User: The target is a DUF4176 domain-containing protein: MVMNKKIEQLLPIGTVVRIKGAKKRIMIHGIMIKIGDTNYDYAGVLYPEGLLGTESQIAFQAEDIDKIDFIGFIDAERQAFIAEQVIKQESEESNE

The starting nanobody, numbered sequentially along its chain, is: EVQLVESGGGLVQAGGSLRLSCVASGIIADDDALAWYRQPPGNERDWVATIQGENLQYADSVKGRFTVSRDNAKNTLYLQMNSLEPEDTATYYCWDYNHRIWGQGTLVTVSS

Backbone model:
Amino acid sequence: MVMNKKIEQLLPIGTVVRIKGAKKRIMIHGIMIKIGDTNYDYAGVLYPEGLLGTESQIAFQAEDIDKIDFIGFIDAERQAFIAEQVIKQESEESNE
Amino acid sequence: EVQLVESGGGLVQAGGSLRLSCVASGIIADDDALAWYRQPPGNERDWVATIQGENLQYADSVKGRFTVSRDNAKNTLYLQMNSLEPEDTATYYCWDYNHRIWGQGTLVTVSS
């Protein structure tokens, strides 16, 4: 497991971002995505079109984000989910 | 690179007020998403408030008592804390979502 601190720094779903080199903006609709053996920080869809089909989804890393146009909704439920994921990751790392 | 420095923490009695400042040493865009977090002694870091332009969001525990604001000309993020309670005792950190950096923190102690 790589870096439990990264989980608490994730952007909320619904966040609209610009990815380096891309003309279209992306709305984040997933976090902590595993595709094959690769872990990605985010998955998203084109803004404003949304999910047009499975091939319209884009996986990317936090480092790929060039700009945040709109940070998504943050509330207690979301923060509790993130806190649970941090604890779960720390517990898994502790089980050598 | 951008660095964030918090200030304005201190000892205050319950019911009192403090204003925290977070000054950026580099260029922060006017529409960057910025936040305050806090870490109570011996506990995990908790989200307090987020600001991006006119989009303001607050944790339920501080809503109505705390106000986040920003002076873009001074590269400064503020947290006005009113009606302080002992449970607000924590080290307060600012966070820049765009640059993914933390400040070093400022301690707020609220005594009963």

Model: All the structures and outcomes here are computed predictions about the interface, not measurements.

User: The first step changes the binder's N to R at position 55 and H to R at position 99. What happens?

Model: N55, in CDR2, hydrogen bonds to the backbone of target I71, while H99, in CDR3, has no stable contact. The pair is predicted to bind better and becomes the template, the design that further steps build on. R55 keeps the bond and also lies against target F70, and binder N98 trades its packing on target I68 for a backbone hydrogen bond. R99 finds no partner, so the longer side chain at 55 probably explains the gain.

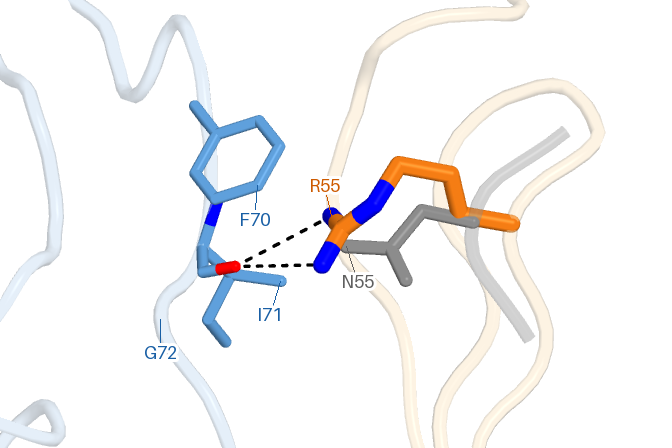
N to R at position 55 beside target F70, I71 and G72, with the old side chain gray, the new one orange and the target blue. The close-ups each come from a single predicted structure, whose polar contacts are dashed; the text follows the consensus of the predictions, so the two can differ.

User: What about Y to F at position 97 with R to G at position 100?

Model: In CDR3, Y97 rests on target L11 and I71. R100 touches target A62 and forms a salt bridge with E63, though it lies near the like-charged K6. Predicted binding is much weaker. F97 keeps both partners, but G100 has none, and binder T50 and N98 lose their contacts too. Losing the arginine and making the loop more flexible may both contribute.

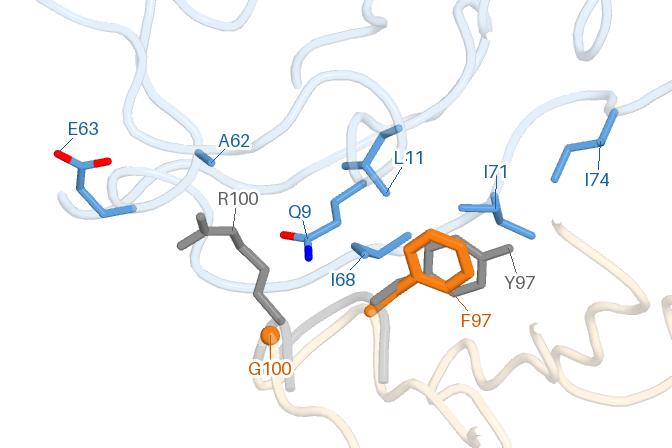
Y to F at position 97 and R to G at position 100, with target L11, A62, E63 and I71.

User: And L to I at position 56 with Q to M at position 57?

Model: In CDR2, L56 has no lasting contact, while Q57 touches target I74 and hydrogen bonds to the backbone of G72 and I74. The calculation favors this step, and both substitutions join the template. I56 stays unengaged. M57 gives up the hydrogen bonds and packs against target F73 and I74, suggesting that this nonpolar patch suits a hydrophobic side chain.

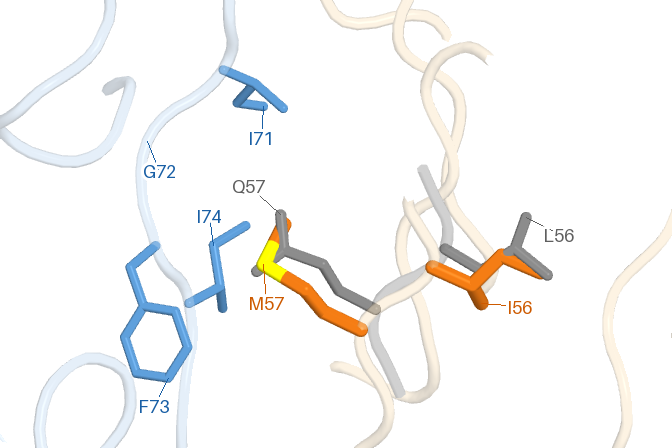
Q to M at position 57 and L to I at position 56, near target G72, F73 and I74.

User: How do D to G at position 31 and M to R at position 57 fare?

Model: D31, in CDR1, forms a salt bridge with target K67, and M57 covers target F73 and I74. This design ranks worse. G31 only grazes target I68, and R57 keeps F73 alone. The lost charge pair and reduced hydrophobic contact are both plausible causes.

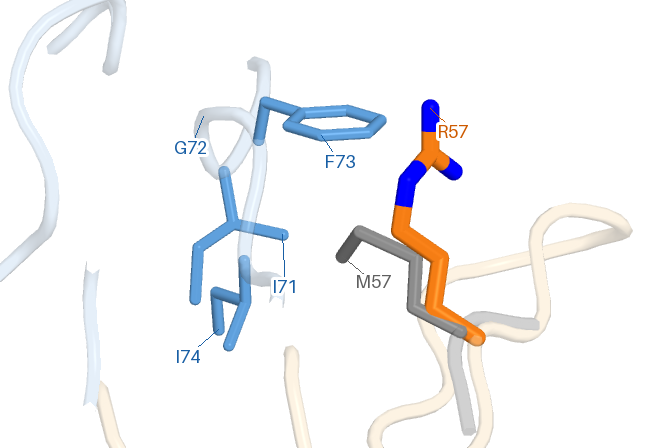
M to R at position 57, beside target F73 and I74.

User: What follows from R to Q at position 55 and Y to W at position 97?

Model: R55 engages target F70 and the I71 backbone, and Y97 meets target L11 and I71. Predicted affinity decreases. Q55 keeps the same contacts, while W97 adds target I74 as binder T50 loses it. These small changes do not clearly explain the drop.

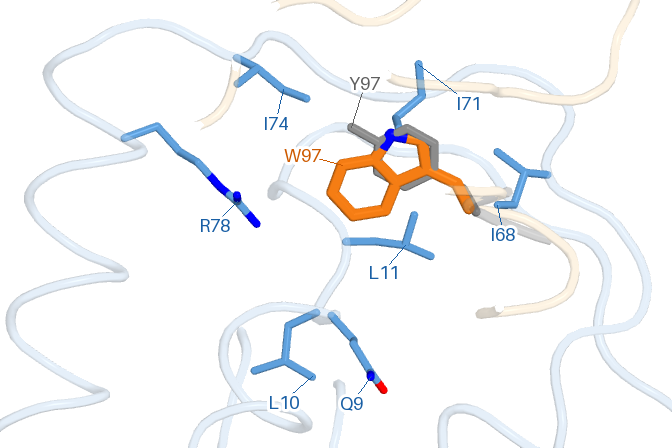
Y to W at position 97, among target L11, I71 and I74.

User: Suppose Y to W at position 97 comes with N to D at position 98?

Model: Y97 sits on target L11 and I71, and N98 bonds to the backbone of target I68. The design ranks about the same, so the template stays. Both new residues preserve those contacts, and D98 also leans on I68. Position 97 seems able to hold a larger ring.

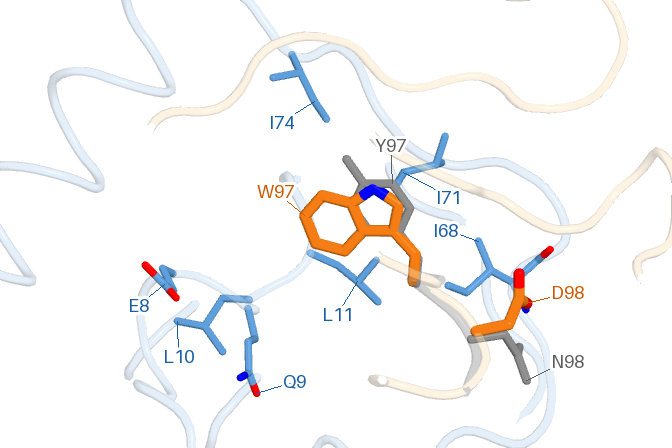
Y to W at position 97 and N to D at position 98, with target L11, I68 and I71.

User: What about D to E at position 31 and Y to D at position 97?

Model: D31 pairs with target K67, and Y97 covers target L11 and I71. The calculation strongly disfavors this step. The binder cannot be placed reliably, so its new contacts are unknown. Putting a charge against nonpolar side chains is a likely cost, though the longer acid at 31 may matter too.

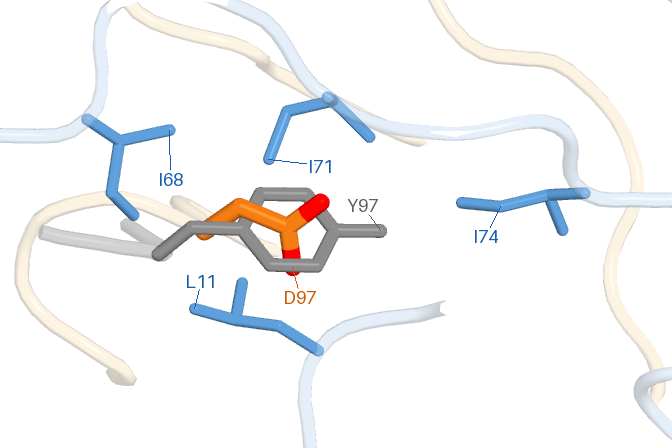
Y to D at position 97, with target L11, I68, I71 and I74.

User: And A to G at position 33 with N to K at position 98?

Model: A33, in CDR1, touches target I71, and N98 bonds to the target's I68 backbone. The result is predicted to bind worse. G33 hardly reaches I71, binder T50 loses that contact, and K98 only brushes target D66 and I68. The missing methyl group and hydrogen bond probably loosen the fit.

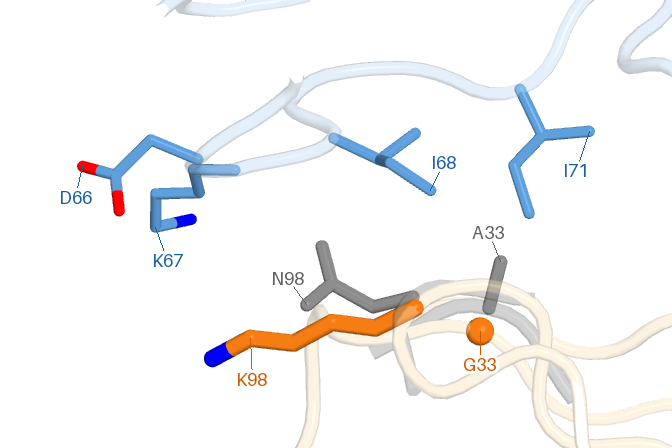
N to K at position 98 and A to G at position 33, near target D66, I68 and I71.

User: What do R to I at position 55 and N to D at position 98 do?

Model: R55 lies on target F70 and bonds to the I71 backbone, while N98 bonds to that of target I68. Predicted affinity decreases sharply. I55 keeps F70 but loses its hydrogen bond. D98 keeps its own, and both it and binder D32 gain salt bridges to target K67. Since D98 appears tolerated in its earlier pairing, the branched isoleucine is the likelier cause.

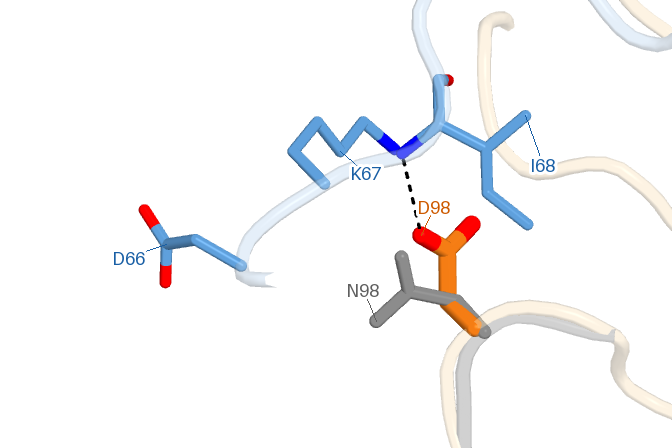
N to D at position 98, beside target D66, K67 and I68.

User: How about Q to Y at position 52 with M to D at position 57?

Model: Q52, in CDR2, hydrogen bonds to the backbone of target I68 and I71 and packs against F70 and I71. M57 rests on target F73 and I74. This pair ranks far worse, with no dependable bound arrangement. A bulky ring may be unable to reproduce glutamine's bonds, and aspartate probably suits the nonpolar patch poorly.

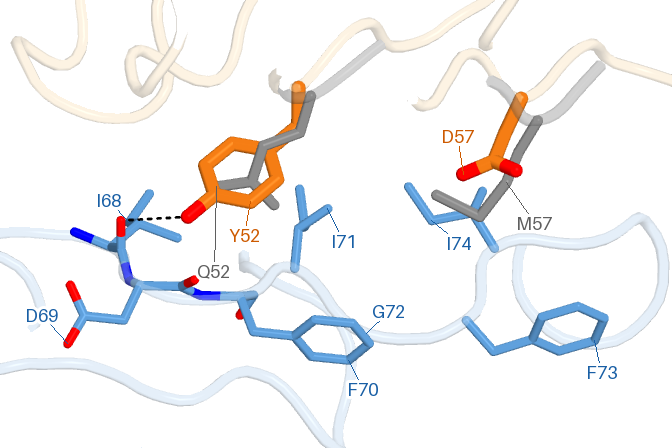
Q to Y at position 52 and M to D at position 57, along target I68 through I74.

User: What happens with G to L at position 53 and Y to W at position 97?

Model: G53, in CDR2, makes no regular contact, and Y97 touches target L11 and I71. Predicted binding is essentially unchanged, and the template is kept. L53 gains no partner, and W97 holds the same ones as tyrosine, though binder T50 loses target I74. Tryptophan again looks tolerated without offering an advantage.

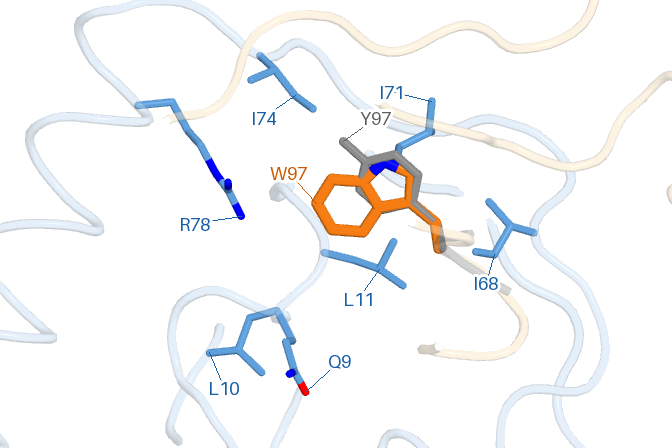
Y to W at position 97, near target L11, I71 and I74.

User: And A to V at position 33 with Q to H at position 52?

Model: A33 sits against target I71, and Q52 bonds to the target backbone at I68 and I71. The design is predicted to bind much worse. V33 reaches I68 as well as I71, but H52 loses the backbone bonds and touches only target D69. Those lost bonds are a likely cause, and valine may add crowding.

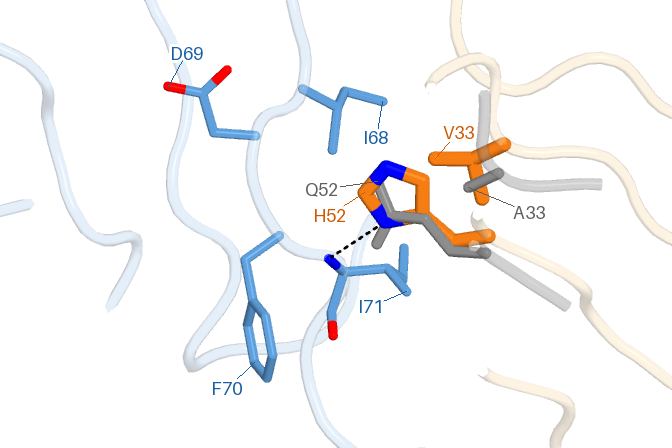
Q to H at position 52 and A to V at position 33, with target I68 through I71.

User: What comes of I to T at position 28 and N to L at position 98?

Model: I28, in CDR1, has no persistent contact, and N98 bonds to the backbone of target I68. Predicted affinity increases, and both substitutions enter the template. T28 remains without a partner, while L98 exchanges the bond for packing along target I65, D66, K67 and I68. That broader contact probably outweighs the lost hydrogen bond.

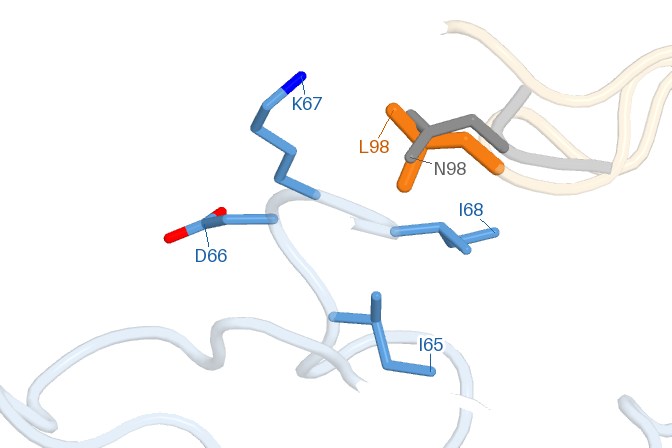
N to L at position 98, beside target I65, D66, K67 and I68.

User: What about T to R at position 50 with L to I at position 98?

Model: T50, in CDR2, nestles against target I71 and I74, and L98 lies along target I65 through I68. The step is heavily disfavored by the calculation, and the binder's placement is too uncertain to show contacts. A long, charged arginine in threonine's small nonpolar site seems the larger disruption, but neither substitution is tested alone.

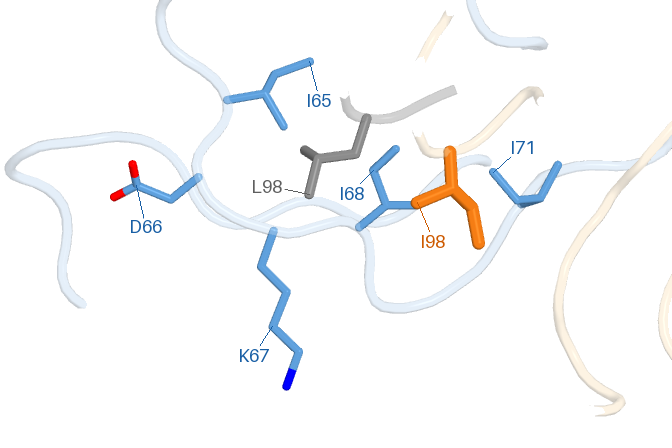
L to I at position 98, with target I65 through I68 and I71.

User: How do D to Y at position 31 and Y to W at position 97 fare?

Model: D31 makes the salt bridge to target K67, and Y97 contacts target L11 and I71. Predicted binding is far weaker. The binder shifts, leaving Y31 without a stable partner, while W97 adds target P12 and I74. Binder Q52 swaps its bond to target I68 for one to G72. As tryptophan can be tolerated elsewhere, replacing D31 is the more probable cause.

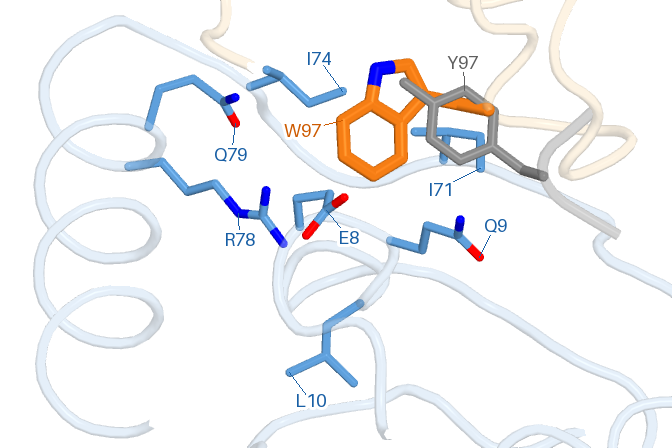
Y to W at position 97, near target Q9, I71 and I74.

User: And M to F at position 57 with Y to H at position 97?

Model: M57 covers target F73 and I74, and Y97 covers target L11 and I71. The combination ranks worse. Both new rings keep those partners, and only binder T50's contact with I71 disappears. The contacts explain little here, although histidine's smaller, more polar ring may suit the site less well.

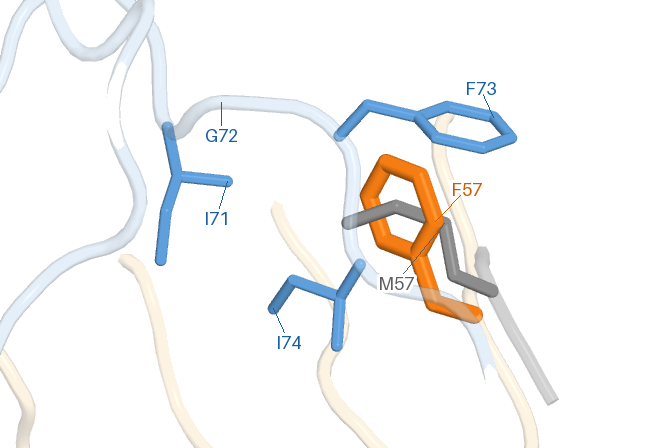
M to F at position 57, beside target F73 and I74.

User: What do A to V at position 33 and R to K at position 55 do?

Model: A33 touches target I71, and R55 engages target F70 and the I71 backbone. Predicted affinity decreases greatly. The binder docks differently, with V33 still on I71 but K55 now at target F73 and the I74 backbone. Both designs carrying V33 fare very poorly, which hints at limited room there, though lysine may share the blame.

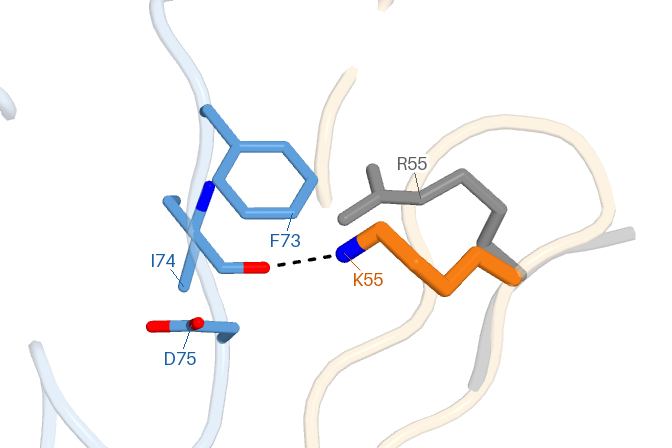
R to K at position 55 near target F73, I74 and D75, with the old binder laid onto the new pose.

User: What about D to K at position 31 with R to A at position 100?

Model: D31 pairs with target K67, and R100 in this template touches only target A62. The design is predicted to bind worse. K31 merely skims target I68, and A100 scarcely reaches target Q9. Reversing the charge near K67 and shortening R100 could each contribute.

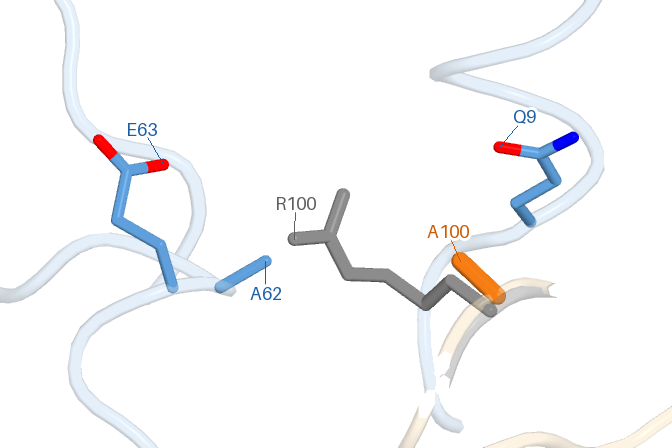
R to A at position 100, with target Q9, A62 and E63.

User: Which design ranks best overall?

Model: It is the template carrying T28, R55, I56, M57, L98 and R99. It ranks far better than the start, and its interface is predicted with confidence: EVQLVESGGGLVQAGGSLRLSCVASGITADDDALAWYRQPPGNERDWVATIQGERIMYADSVKGRFTVSRDNAKNTLYLQMNSLEPEDTATYYCWDYLRRIWGQGTLVTVSS

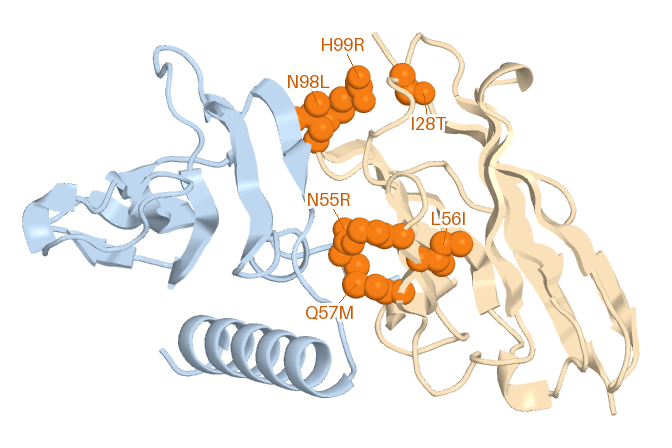
The whole final complex, with the target pale blue, the binder pale orange and side chains that differ from the start as orange spheres.

User: What does this target want from a binder?

Model: The predictions favor hydrophobic packing along target I65 through I74, supported by backbone hydrogen bonds and a salt bridge. Because the substitutions come in pairs, preferences at single positions are inferences.

On the binder, the gains point to arginine at 55 against target F70, methionine at 57 over target F73 and I74, and leucine at 98 along target I65 through I68. Binder T28, I56 and R99 make no stable contact and may simply be passengers.

The favored designs also keep aspartate at 31 for target K67, glutamine at 52 for the target backbone, and small side chains at 33 and 50 against target I71. Position 97 suits tyrosine, with tryptophan sometimes tolerated. Binder W47, W95 and R100 supply further packing.

The calculation disfavors designs that put charges at 50, 57 or 97, rings at 52, or valine or glycine at 33, along with those that replace D31, R55 or R100.